# A helical minibinder against Entomospira thioredoxin

Target, thioredoxin from Entomospira: MVKHLTKETFQAAIDEDKLTMVDFWAEWCGPCRMLGPVLDDIAKTMSDKVSVCKVNTDLEQELAMRYNISSIPCVIYFRKGEALRASLGFKPKENFVKEIDELLGK

Starting binder, 74 residues: KRKLTEEEQLEYIKDEQELQAAIQAAFKAMMELLKEKGASEDDELFKFYRRKYEEFKKSMSELFDEFVEKYFNN

Predicted complex (target, then binder):
């Protein structure tokens, strides 16, 4: 399940031991809306490997500023509170699967 | 009119994202300049440019949806 995070729930989500990918998006952003189904598929098929979350940057402007979000969509990977990698722009599922596997493997 | 291939669709999306980022950066730079000149969030010029940026975002979203409807496959 894709979780929608707010300022109040963000820290708990990224503090998990499990790899968490957070999609920073906005409703006005067409490519962001196209990424939604890709992330839904990842959340469905890779739930044992990664938690999938979203942050609406229009509603959570402080979070967007904290992570210097200047281009959306922007996916940031977290584990144990640390930002591990950012993936900029719309990408098909295969690109995210590769990034997830790299962050989990060796 | 022909539909775009998957490769053409991905390139269009990439180009749209680059344009969005460039315009957002320009708006942010303009707002920073206004703040350096002493404008506050209550300043009418600041409010004017913020309103224009919101209108622009809405227009970009509508154009993207129209383009996808016309040229992307279902």

The site centred on the target's W28-C29-G30-P31 stretch, the neighbouring helical residues R33 and M34, and loops carrying P73, G89 and F90. Helix 1 of the starting binder lay mainly against target P31 and F90, while helix 2 ran past target W28, R33 and M34.

All structures and outcomes here reflect how a prediction model saw the interface, and none was measured in a lab. In each round, a script made one or more edits to the template, meaning the best design so far.

## Contacts with target W28, P31 and F90

In round 1, following K57→V/F64→L, the binder was predicted to bind far more weakly than the template. On helix 2, K57 had rested against target W28, and F64 had covered target G30, P31 and M34. The variant could not be placed reliably on the target. Both replacements were smaller and may have left this surface poorly covered, but their effects could not be separated.

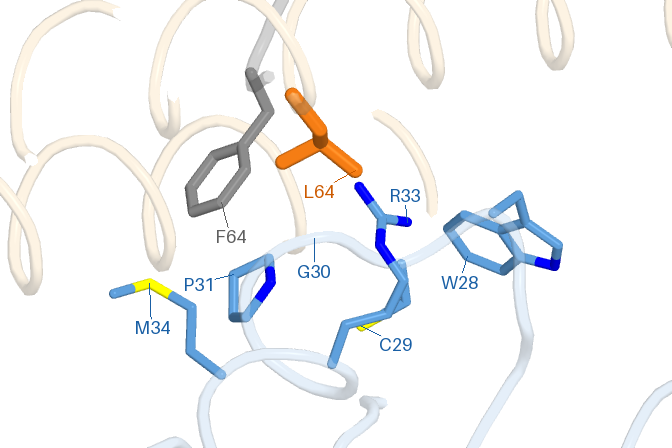
F64→L laid onto the template's pose, with the old side chain gray, the new one orange and target residues, including G30, P31 and M34, blue. Here and below, any dashes link polar atoms that lie close in one sampled model; the text follows the consensus of the predictions, so the two can differ.

In round 2, swapping in E16→F/Q17→T on helix 1 left a much weaker predicted binder. E16 had touched target P31. Q17 had sat among target P31, P73, G89 and F90 and formed a hydrogen bond to the F90 backbone. No dependable pose emerged. Threonine may have been too short to fill the glutamine's place, although it was never tested alone.

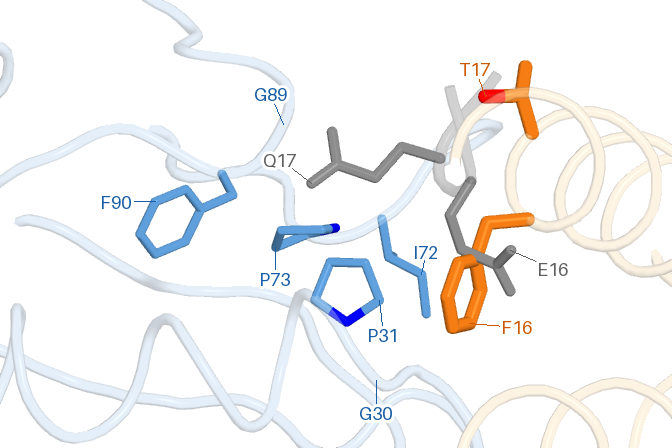
Q17→T and E16→F near target P31, P73, G89 and F90.

In round 3, the predicted affinity with E16→F alone trailed that of the template by a wide margin. This edit was therefore enough to unsettle the starting design, and its position on the target became uncertain. An aromatic ring is usually a reasonable partner for a proline such as target P31, so the old contact did not explain the loss.

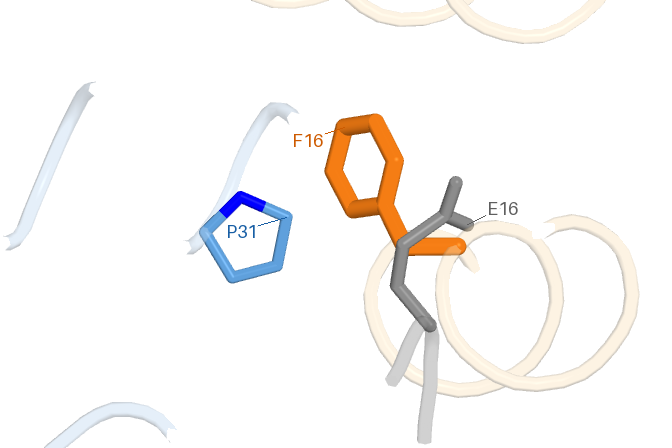
E16→F beside target P31.

Following L10→F/K57→E in round 4, the binder was expected to bind more weakly. Binder L10 had leaned on target F90, and binder K57 on target W28, but the new contacts could not be read with confidence. A glutamate at position 57 might be repelled by nearby target D58, and a ring at position 10 might fit differently. The pair did not reveal what either edit contributed.

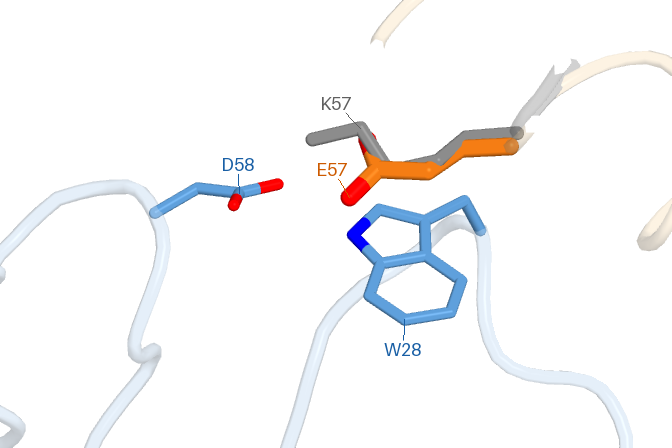
K57→E beside target W28 and D58.

Round 5 swapped in K57→M, which left the binder far weaker in the prediction. Methionine offers a long, flexible chain much like the part of lysine that can lie on a tryptophan, yet no clear binding mode was found. This suggested that the lysine supplied more than packing against target W28, perhaps a useful positive charge near target D58.

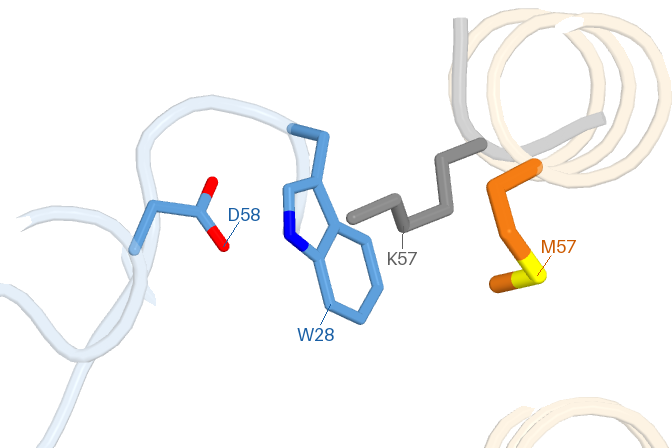
K57→M laid onto the template's pose, with target W28 and D58.

In round 6, the computed affinity conferred by L10→D fell far below the template's. The leucine on helix 1 had made a nonpolar contact with target F90, and the variant had no trustworthy placement. Aspartate is short, charged and costly to remove from water, which probably made it a poor neighbour for that ring.

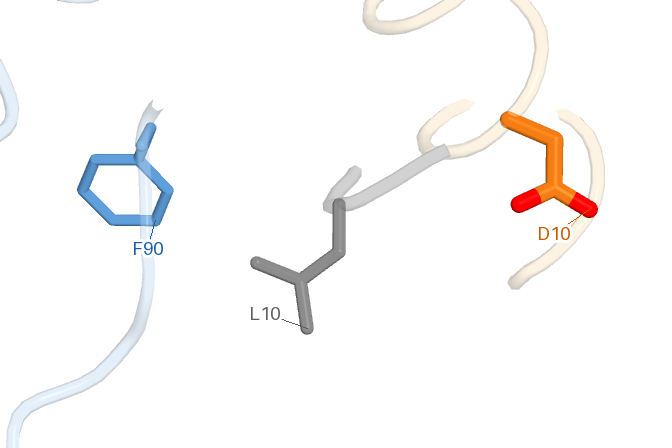
L10→D laid onto the template's pose, next to target F90.

Following Q17→I/I23→V in round 7, modelled binding was much weaker. Isoleucine could not make the side-chain hydrogen bond from binder Q17 to the target F90 backbone. Binder I23 had no consistent target contact, though it may have supported the fold. With the bound arrangement unresolved, neither edit could be singled out, and the starting design remained the template.

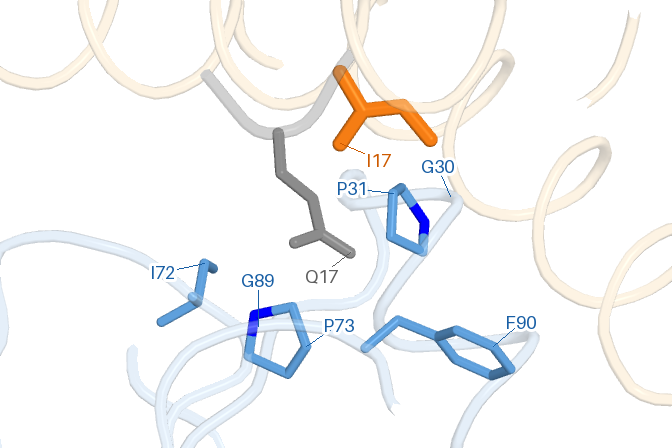
Q17→I laid onto the template's pose, among target P31, P73, G89 and F90.

## Helix 1 and the target loops

In round 8, swapping in E16→F/K28→R produced a far stronger predicted binder, which became the template. F16 lay against target P31, as the glutamate had. Binder K28 had made no lasting contact, and R28 only grazed target I69 and S70. The interface also broadened elsewhere: binder A21 met target S71, and binder Q24 and F56 both reached target W28.

This variant differed from that of round 3 only by K28→R, so the arginine made the difference when F16 was present. Its light contact hardly explained so large a gain, though it may have helped the helices settle onto the site. K28→R was never tried alone, leaving the value of F16 open.

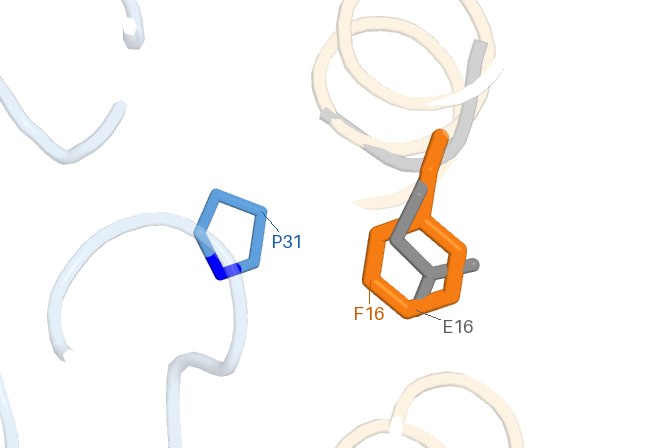
E16→F with target P31.

In round 9, the predicted affinity with Q17→W/F56→W roughly equalled that of the template, which was retained. W17 kept target P31 and G89, exchanged its F90 contact for L88, and hydrogen-bonded to the backbone of target I72 instead of F90. W56 stayed on target W28. Binder Q24 gained a contact with target S71 and a hydrogen bond to the target I72 backbone, and binder R28 settled on target S70.

Against these gains, binder A21 left target S71, and binder S61 lost its hydrogen bond to target R33. The changes appeared to cancel.

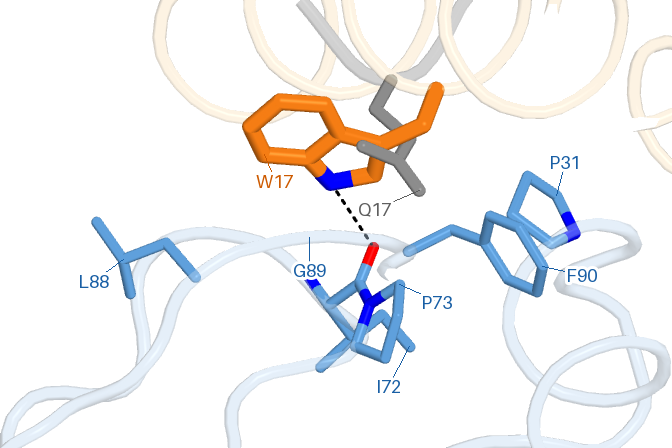
Q17→W among target P31, I72, L88, G89 and F90.

Following Q17→I in round 10, the binder was predicted to bind more strongly, and the edit was carried into the template. I17 gave up both the packing and the hydrogen bond with target F90, kept target P31 and G89, and added target P73. A branched nonpolar side chain plausibly suited the space between these prolines well enough to outweigh the lost bond. The same edit had been part of a large loss in round 7, where it came with I23→V and without F16 and R28, so its value seemed to depend on the surrounding sequence.

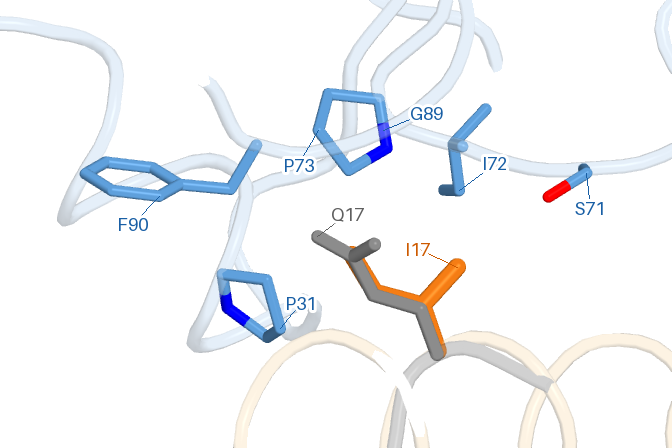
Q17→I among target P31, P73, G89 and F90.

## Helix 2 and the target helix

In round 11, swapping in F64→W left a weaker predicted binder. W64 covered target G30, P31 and M34 just as the phenylalanine had, and added a hydrogen bond to the G30 backbone. However, binder V68 lost its contact with target M34. The larger ring may have crowded that neighbour away, at a cost the new bond did not repay.

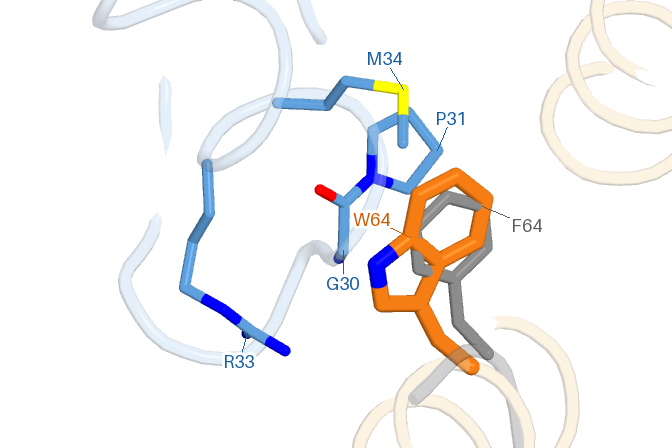
F64→W against target G30, P31, R33 and M34.

In round 12, the modelled affinity conferred by Q24→M/F64→W trailed the template's. On helix 1, M24 kept the glutamine's contact with target W28 and also reached target I72, while binder R28 formed a hydrogen bond to the target I69 backbone. W64 again covered target G30, P31 and M34, and binder V68 again lost M34. The repeated pattern pointed to the tryptophan as the likely liability, with the effect of M24 alone unknown.

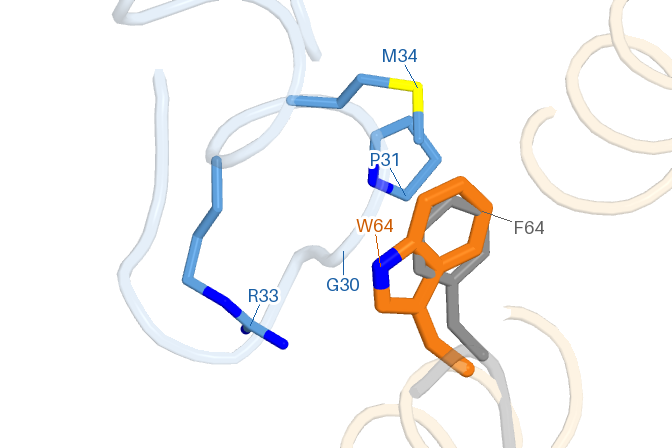
F64→W in the double variant, with target G30, P31, R33 and M34.

Following E62→D in round 13, the binder was expected to bind about as strongly as before, and the template stood. Neither side chain at this helix 2 position made a persistent target contact. Shortening it while keeping its charge presumably changed little at the interface.

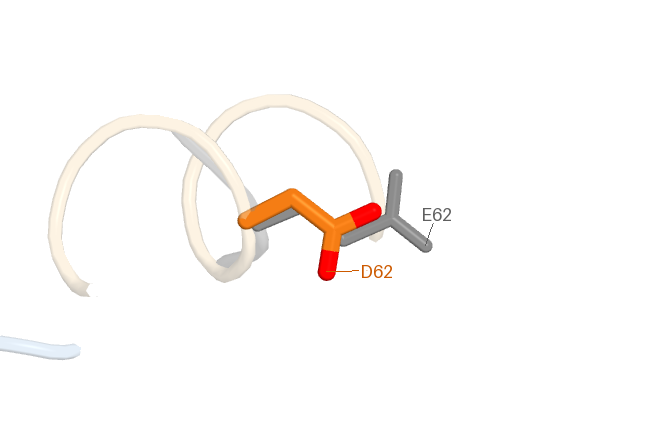
E62→D, with no target residue close enough to draw.

## The target M34 and F90 patch and the binder's periphery

In round 14, swapping in I13→A/D65→E left the binder far weaker by prediction. On helix 1, I13 had spanned target P31, M34 and F90, and on helix 2, D65 had formed a salt bridge with target R33. The variant found no convincing position. Alanine would remove much of the nonpolar packing, while glutamate would keep the charge but alter its reach. Either or both could have caused the loss.

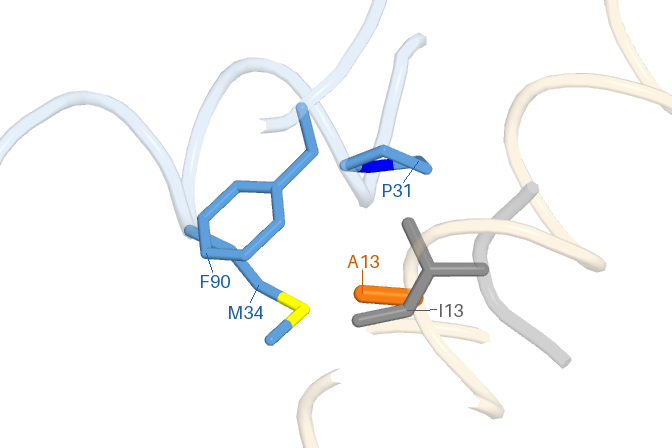
I13→A among target P31, M34 and F90.

In round 15, the computed affinity with K14→E/A25→N lagged far behind the template's. Neither helix 1 residue had been in regular contact with the target, and the variant's pose was uncertain, so contacts offered no explanation. An indirect effect was possible: asparagine favors helices less than alanine does, and E14 added negative charge to an already acidic stretch.

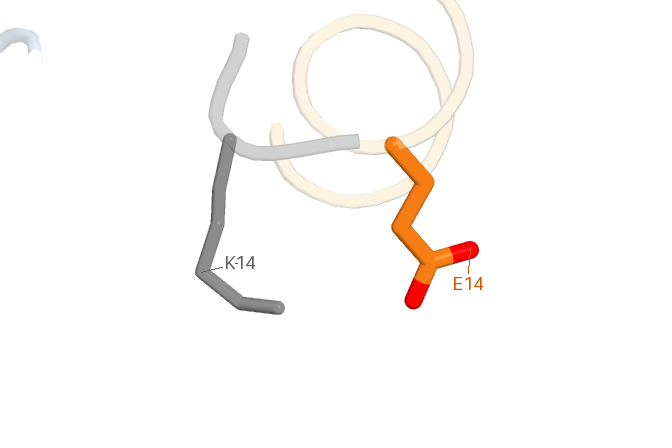
K14→E laid onto the template's pose, with no target residue near enough to show.

Following F48→L in round 16, predicted binding was about as strong as before, and the edit was not kept. Position 48 on helix 2 had no sustained target contact with either side chain. Leucine apparently served as an adequate nonpolar substitute within the binder.

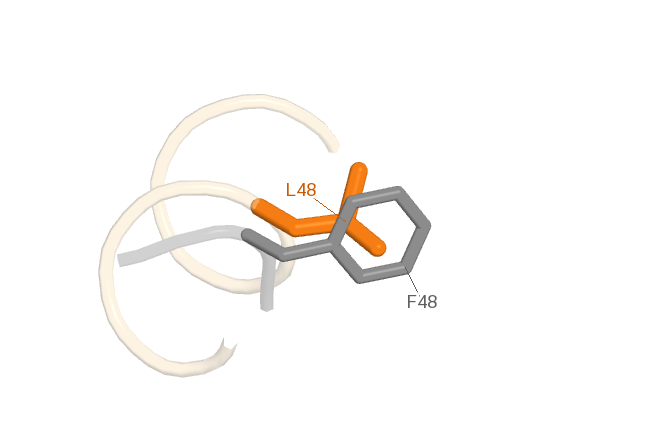
F48→L, with no target residue within drawing range.

In round 17, swapping in L10→A/F72→L gave a much weaker predicted binder. Binder L10 had rested on target F90, and binder F72, in the loop after helix 2, on target M34. No reliable complex was obtained. Trimming both side chains probably loosened the nonpolar packing at this end of the interface, though the share of each edit was unknown.

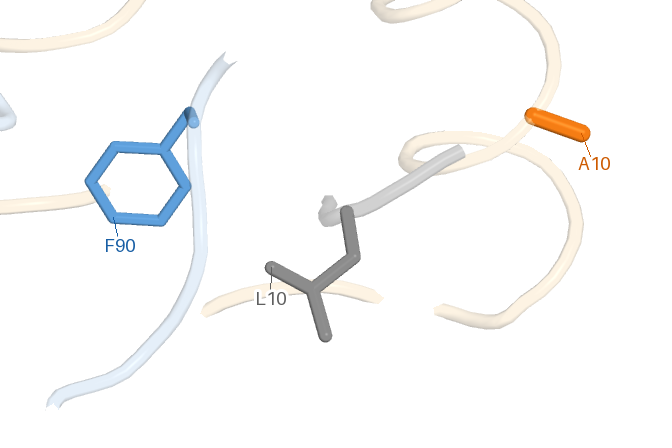
L10→A laid onto the template's pose, beside target F90.

## The whole interface

The best design was the template from round 10, carrying E16→F/Q17→I/K28→R. It was predicted to bind far more strongly than the starting design, with a confidently modelled interface.

Final binder: KRKLTEEEQLEYIKDFIELQAAIQAAFRAMMELLKEKGASEDDELFKFYRRKYEEFKKSMSELFDEFVEKYFNN

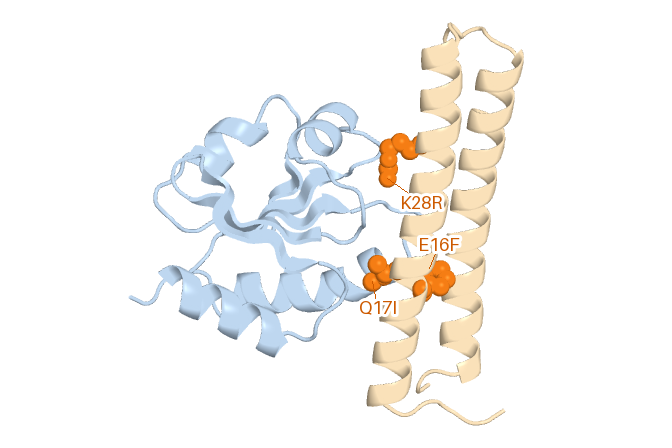
The final complex, with the target pale blue, the binder pale orange and the side chains changed from the start as orange spheres.

The predictions favored nonpolar cover over the patch around target P31, M34 and F90. On helix 1, binder L10 met target F90, I13 spanned the patch, F16 lay on target P31, and I17 reached from that proline to target P73 and G89. From the other side, binder F64 covered target G30, P31 and M34, with binder V68 and F72 completing the cover of M34. Phenylalanine was preferred to tryptophan at position 64, and isoleucine to glutamine at position 17 once F16 and R28 were present.

Target W28 was surrounded by binder Q20, Q24, F56, K57 and S61, with binder A21 on nearby target S71. Polar side chains supplied hydrogen bonds, from binder Q20 to the target I72 backbone and from binder S61 to target R33 and the W28 backbone. Opposite charges formed salt bridges, binder K57 with target D58 and binder D65 with target R33. Of these polar positions, only 57 was edited alone, and there lysine was favored.

The predictions argued against an acid at binder position 10, replacing K57, enlarging F64, and introducing F16 without R28. Paired edits that trimmed nonpolar contacts also fared poorly. Positions off the interface tolerated the conservative E62→D and F48→L but not K14→E/A25→N. Overall, the predictions favored well-fitted nonpolar packing with matched charges around it, and extra hydrogen bonds alone did not ensure a gain.